# Minibinder design against a PLD phosphodiesterase domain-containing protein

The target is a PLD phosphodiesterase domain-containing protein from an Omnitrophica bacterium.

Target sequence: MALTKNRLPVGDWLTGAIKPNQVNVGTTPTPLPTTALNHRRSIIVYNNGSNTVYLGDANVTVGNGLPMPPGGSYSFKLDVGVVLYGVVASGTEDVRILEGS

Starting binder: SEWEELKEFIKEFLEGAKKNDEGFKQLVEPIVDIMFDTFEVLLEKHGVDDDEYKEKFEDLVEELKSINITKDNVEEIMELFKEMIDIMEEVVNQ

Structure prediction before any mutation:
Amino acid sequence: MALTKNRLPVGDWLTGAIKPNQVNVGTTPTPLPTTALNHRRSIIVYNNGSNTVYLGDANVTVGNGLPMPPGGSYSFKLDVGVVLYGVVASGTEDVRILEGS
Amino acid sequence: SEWEELKEFIKEFLEGAKKNDEGFKQLVEPIVDIMFDTFEVLLEKHGVDDDEYKEKFEDLVEELKSINITKDNVEEIMELFKEMIDIMEEVVNQ
């Protein structure tokens, strides 16, 4: 059974980590999270605040973003090179994040 | 430890989601997916050939699927997540 000692080459593309994060999303596009998990394959975002957070890219606005109401969440299969942003109409909202690699 | 911090984060995550049953369920299911996907990578990276770890983890996923995922079951769901995280930690420490 020594033939099973060799591992599949997963280190370049898969790292097997789960990373939690929290970001206060404001009125300018705010990256979710500030620093992405290396080799991220998936992300969960959750609006723990009291007002809608709008999701998109670096140019997101409250007029063009995907609305995530309070208590709402989205799950995406996003490589680390794709940066998700949030924005709010006023103040800040508490966004919780879980990334998987 | 990072594993204990992850447990505490997920507990806070679920407690925040208790605002309604639909939102709670929408959050729990992707978390299970992330844990299962991560577990499979960890088995491969650490050369774990022992099916017992995989069977234990899969039994926990099946147990979670068999319960009614609601905000009233947070403690049970969290205990299942803690056990999943403990198995991942054991695999990493092989």
């Amino acid at each position: 059974m020594a033939l099973t000692k060799n591992r599949l080459p997963v280190g370049d593309w898969l790292t097997g980590a789960i990373k939690p994060n929290q970001v206060n999303v404001g009125t300018t596009p705010t990256p979710l999270p500030t620093t992405a998990l290396n080799h991220r394959r998936s992300i969960i975002v959750y609006n723990n605040g009291s007002n809608t957070v709008y999701l998109g890219d670096a140019n997101v606005t409250v007029g063009n973003g995907l609305p995530m109401p309070p208590g709402g969440s989205y799950s995406f299969k996003l490589d680390v090179g794709v940066v998700l942003y949030g924005v709010v109409a006023s103040g800040t909202e508490d966004v919780r994040i879980l990334e998987g690699s | 430890s990072e594993w204990e911090e992850l447990k505490e984060f997920i507990k806070e995550f679920l407690e925040g989601a208790k605002k309604n049953d639909e939102g709670f369920k929408q959050l729990v299911e992707p978390i299970v997916d992330i844990m299962f996907d991560t577990f499979e990578v960890l088995l491969e990276k650490h050369g774990v050939d022992d099916d017992e770890y995989k069977e234990k983890f899969e039994d926990l996923v099946e147990e979670l699927k068999s319960i009614n995922i609601t905000k009233d079951n947070v403690e049970e769901i969290m205990e299942l997540f803690k056990e999943m995280i403990d198995i991942m930690e054991e695999v990493v420490n092989q």

All structures and binding changes here are computational predictions, none confirmed by experiment.

## Trial 1: G16W/P30I

Per the model, G16W/P30I probably impairs recognition of the target severely, so the starting design remains the current lead. Originally, G16 in helix 1 makes a backbone hydrogen bond to target Y46, and P30 in helix 2 rests on target I44 and S75. The variant has no reliable pose. Tryptophan may be too bulky for a glycine site, but the two mutations cannot be separated.

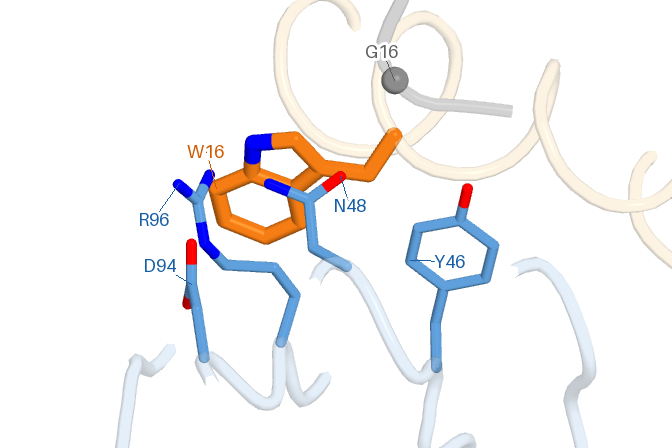
G16W overlaid on the earlier pose near target Y46, N48, D94 and R96, with the old side chain gray, the new one orange and target residues blue. In every panel, a dashed line is a polar contact in that particular model; only those that persist from model to model count as bonds in the text.

## Trial 2: I34L/L42V/E44A

I34L/L42V/E44A appears inconsequential for predicted binding and is not kept. In helix 2, L34 retains isoleucine's contacts with target I18 and I44 and adds L98, E99 and G100. Binder V42 still meets target G16, while A44 gives up only marginal contacts. The extra contacts bring no net benefit in this combination.

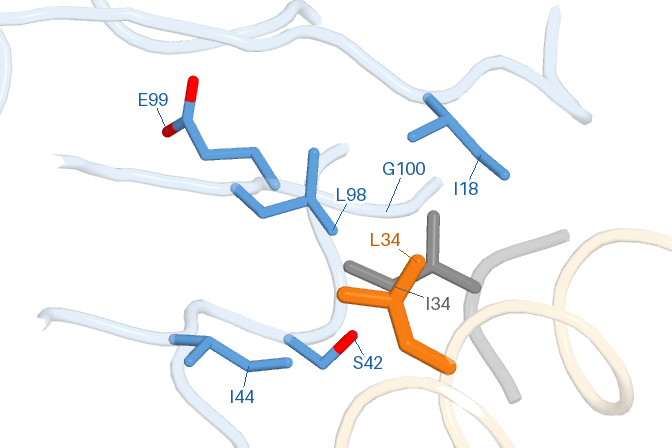
I34L beside target I18, S42, I44, L98, E99 and G100.

## Trial 3: A17Q

Introduced into the current lead, A17Q produces a predicted loss in binding and is dropped. Binder A17, in helix 1, lies against target Y46 and hydrogen-bonds to it through the backbone. With glutamine, the model cannot place the binder confidently, suggesting that this close approach needs a small side chain.

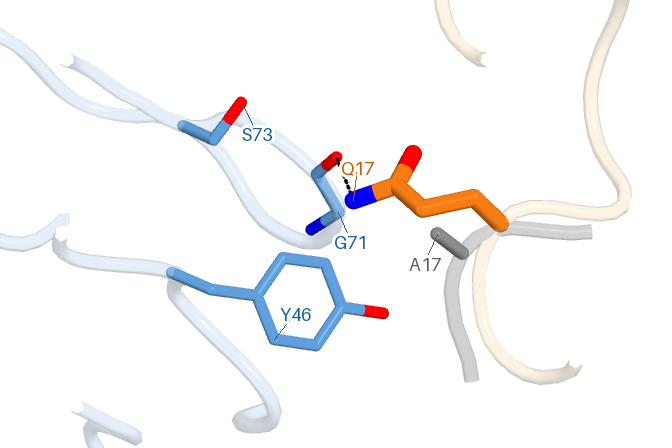
A17Q near target Y46, G71 and S73.

## Trial 4: T38S/V41I

Per the model, T38S/V41I probably weakens recognition, and the current lead stands. Binder T38 covers target G16, A17 and I18, whereas serine keeps only A17, hydrogen-bonding to its backbone. Binder residue 41 moves from target L14 and G16 to S101. The pose shifts, bringing new contacts elsewhere but costing binder A17 its packing on target Y46 and binder D37 its salt bridge to target K77. Either mutation could be responsible.

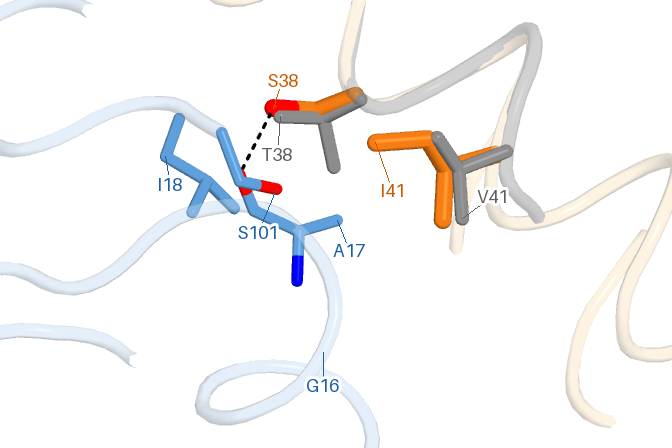
T38S/V41I near target G16, A17, I18 and S101, with the old binder overlaid on the new pose.

## Trial 5: G16S/G23N/P30Q

G16S/G23N/P30Q appears beneficial to predicted binding and becomes the current lead. Binder S16 keeps the backbone bond to target Y46 and adds a hydrogen bond to N48. In helix 2, N23 bonds to the backbone of target G71, which glycine only grazed. Q30 preserves the packing on target I44 and S75 and bonds to S73, as binder Q26 now does too. These polar partners plausibly explain the gain, though no single mutation can claim it.

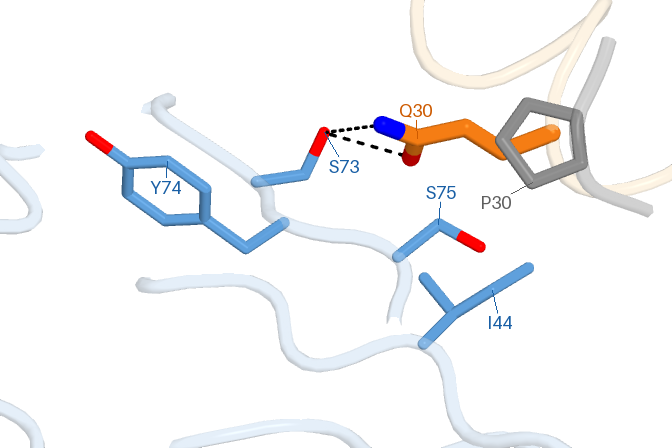
P30Q beside target I44, S73, Y74 and S75.

## Trial 6: M35F/T38K/M88L

Introduced into the current lead, M35F/T38K/M88L produces a large predicted loss in binding and is discarded. All three original residues meet target I18: M35 lightly, T38 along with target G16 and A17, and M88 from helix 4. No dependable pose remains. A charged lysine or a rigid ring may fit poorly around this nonpolar spot.

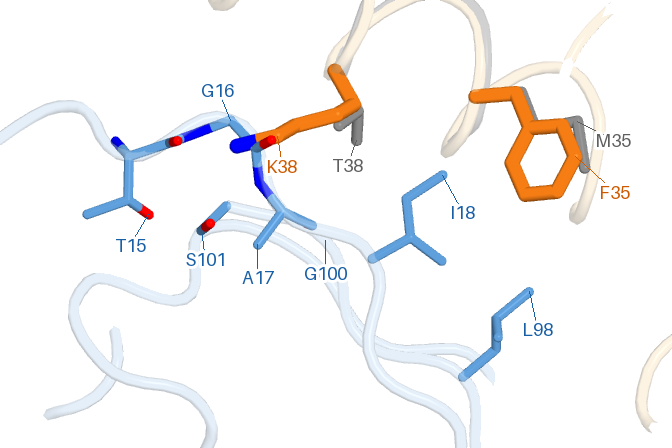
T38K and M35F overlaid on the earlier pose near target T15 to I18, L98, G100 and S101.

## Trial 7: D37E

Per the model, D37E probably leaves recognition intact, and the current lead keeps D37. Both acids form a salt bridge from helix 2 to target K77, whose flexible side chain presumably accommodates either length.

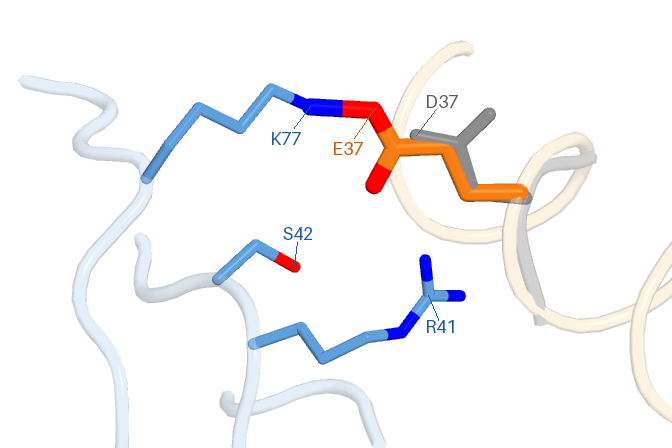
D37E near target R41, S42 and K77.

## Trial 8: N20H/Q26T

N20H/Q26T appears to help predicted binding and is carried forward. Binder N20, in the loop after helix 1, has no stable target contact, while histidine settles against target P70 and G71. T26 loses glutamine's hydrogen bonds to target S73, but binder N23 picks up a bond to that serine while losing its packing on G71. A ring lying against proline is a plausible source of the gain, although H20 is not tested alone.

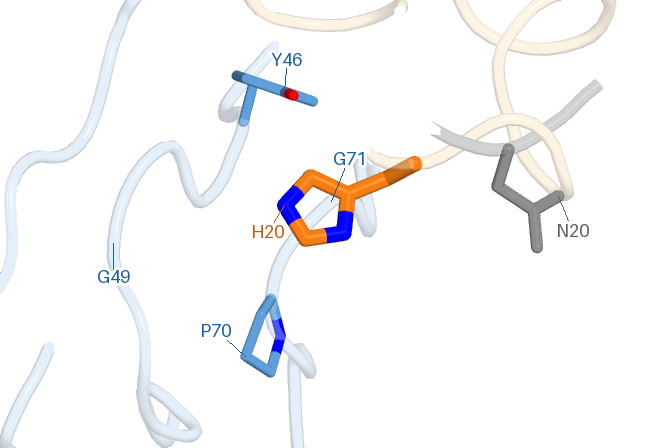
N20H near target Y46, G49, P70 and G71.

## Trial 9: L6V/H20R

Introduced into the current lead, L6V/H20R produces a steep predicted loss in binding and is not kept. In helix 1, L6 spans target I18 and P20, but valine reaches only I18. Binder R20 leaves target P70 and hydrogen-bonds to the backbone of N47, N48 and G49. Binder I34 also trades target L98, E99 and G100 for I18. The new hydrogen bonds apparently cannot repay the lost packing.

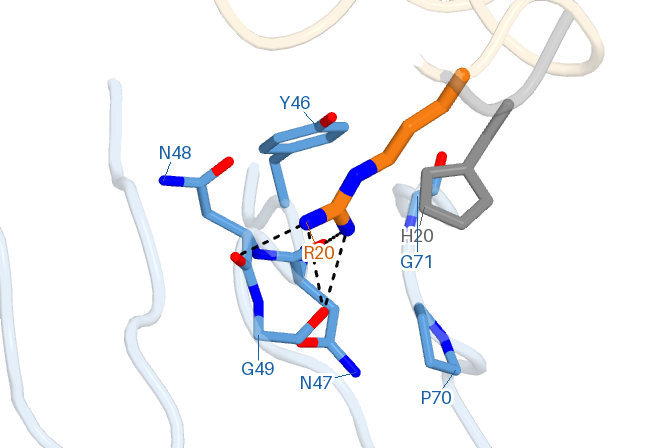
H20R near target Y46 to G49, P70 and G71.

## Trial 10: L6A

Per the model, L6A probably impairs recognition badly, so L6 stays. Alanine holds neither target I18 nor P20, and binder M35 loses I18 too. This single mutation suggests that leucine's hydrophobic reach matters, consistent with the valine variant.

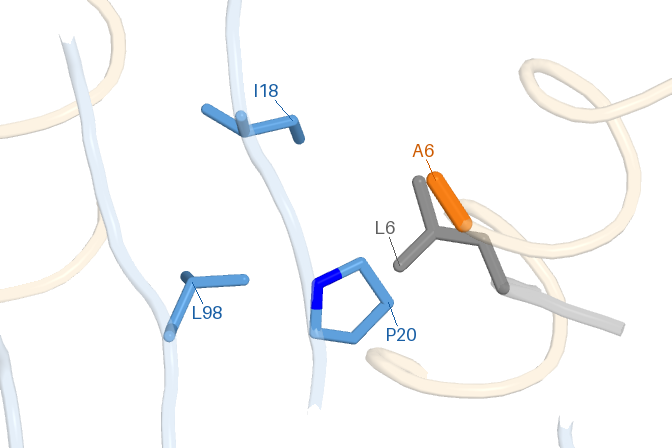
L6A near target I18, P20 and L98.

## Trial 11: I34M

I34M appears beneficial to predicted binding and joins the current lead. Methionine keeps isoleucine's contacts with target I44, L98, E99 and G100 and adds I18, S42 and I43, although binder M88 comes off I18. The longer, flexible chain probably fills the space over these strands better than a branched one.

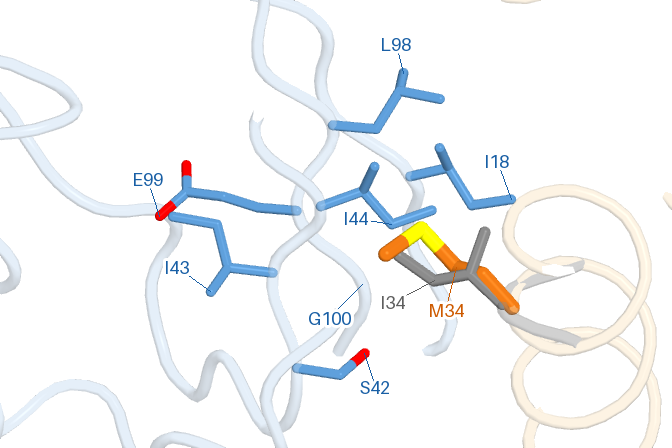
I34M among target I18, S42 to I44 and L98 to G100.

## Trial 12: V41K/E44D

Introduced into the current lead, V41K/E44D produces a predicted loss in binding and is set aside. Binder V41 sits on target L14 and G16, whereas lysine lies against the like-charged target R41. The shorter D44 loses contact with target V10, and binder K45 loses its bond to the backbone of target T15. Charge repulsion and lost packing may both contribute.

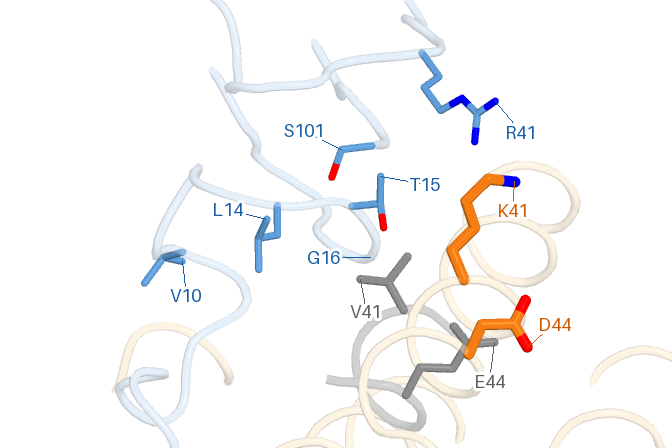
V41K/E44D near target V10, L14 to G16, R41 and S101.

## Trial 13: F13M/V74F

Per the model, F13M/V74F probably enhances recognition, and it becomes the current lead. In helix 1, M13 touches the same target residues as phenylalanine: Y46, R96 and L98. Residue 74, in helix 4, has no lasting target contact either way. Binder L6 gains target P20 and binder F9 gains R96 and I97, while binder N23 loses its bond to target S73. Helix 1 may seat better, but the contacts do not show which mutation is responsible.

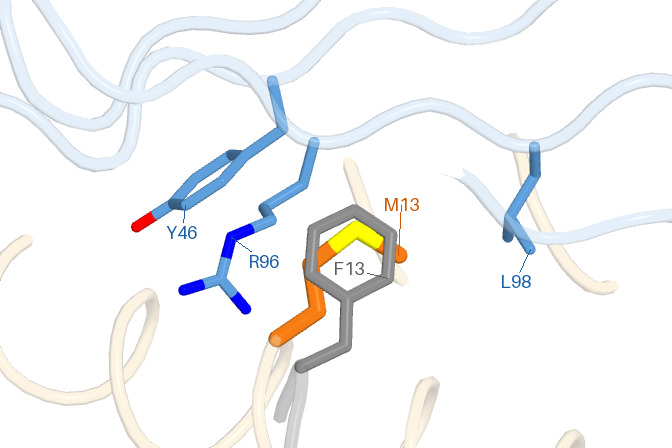
F13M beside target Y46, R96 and L98.

## Trial 14: M13N/L27A

M13N/L27A appears highly detrimental to predicted binding and is dropped. Binder N13 keeps target R96 but loses Y46 and L98. In helix 2, L27 packs against target Y46, whereas alanine merely brushes S73. Removing two hydrophobic partners from that tyrosine likely explains the loss.

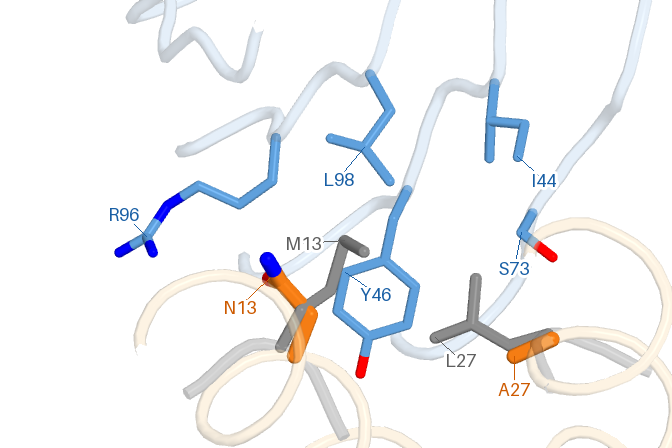
M13N/L27A near target I44, Y46, S73, R96 and L98.

## Trial 15: I10W/Q30N

Introduced into the current lead, I10W/Q30N produces a large predicted loss in binding and is not adopted. Binder residue 10 only skims target L98, before and after. The binder takes a different pose, with N30 leaving target I44, S73 and S75 to touch Y46 and bond to the G71 backbone. Asparagine may be too short for glutamine's role, or tryptophan may disturb helix 1.

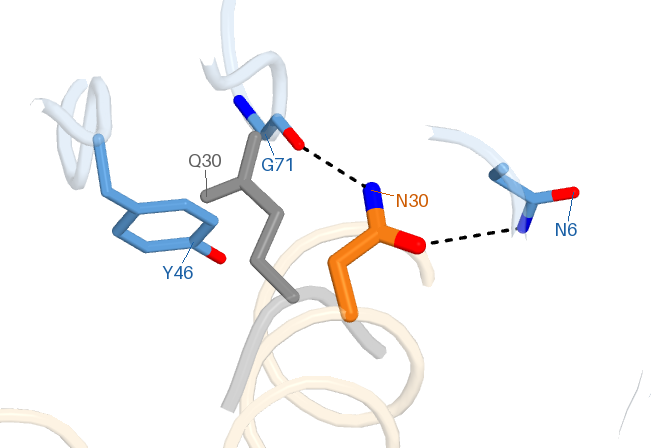
Q30N near target N6, Y46 and G71, with the old binder overlaid on the new pose.

## Trial 16: T38I

Per the model, T38I probably leaves recognition about the same, so T38 stays. Isoleucine keeps target G16, A17 and I18 and adds G100 and S101. Binder E12 gains a salt bridge to target R96, while binder L6 loses target P20. Threonine's hydroxyl seems dispensable, and the shared beta-branched shape may matter more.

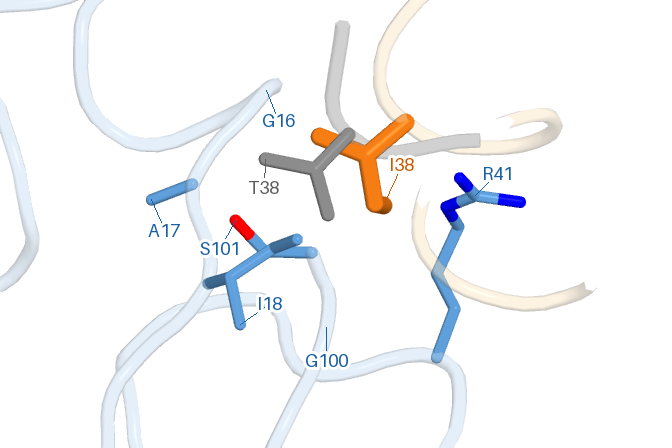
T38I near target G16 to I18, R41, G100 and S101.

## Trial 17: F9M/L42F

F9M/L42F appears inconsequential for predicted binding and is not kept. Binder M9 retains target P20, N21 and R96 but loses I97 and L98, while F42 touches target G16 as leucine does. Binder M88 leaves target I18, and a new salt bridge from binder E12 to target R96 may offset the losses.

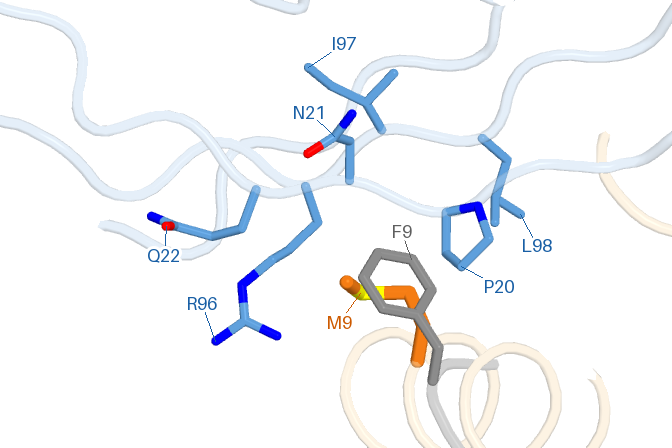
F9M near target P20 to Q22 and R96 to L98.

## The final design

The best design comes from trial 13. It carries F13M/G16S/N20H/G23N/Q26T/P30Q/I34M/V74F, has a confidently modelled interface and is predicted to bind far better than the start.

Final binder: SEWEELKEFIKEMLESAKKHDENFKTLVEQIVDMMFDTFEVLLEKHGVDDDEYKEKFEDLVEELKSINITKDNFEEIMELFKEMIDIMEEVVNQ

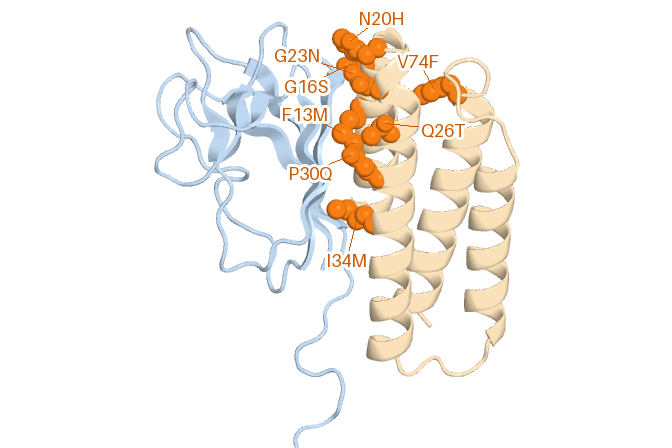
The final complex, with the target pale blue, the binder pale orange and side chains that differ from the start as orange spheres.

## What this target wants from a binder

The predictions favor hydrophobic coverage of target I18, P20, I44, Y46 and L98 by binder helices 1 and 2. Single mutations give the clearest support: leucine at binder position 6, methionine at 34 and a small alanine at 17. Combined mutations also point to sizeable nonpolar residues at 13 and 27. Position 9 tolerates phenylalanine or methionine, 38 threonine or isoleucine, and 37 either acid.

Around that core, the predictions favor binder S16, N23 and Q30 hydrogen-bonding to target N48, G71 and S73, respectively, and binder H20 against target P70, though each arrives with other mutations.

They disfavor shortening binder L6 or putting glutamine at 17. With less certainty, avoid tryptophan at 16, stripping nonpolar contacts from target Y46, and lysine at binder 38 or 41, the latter lying beside target R41.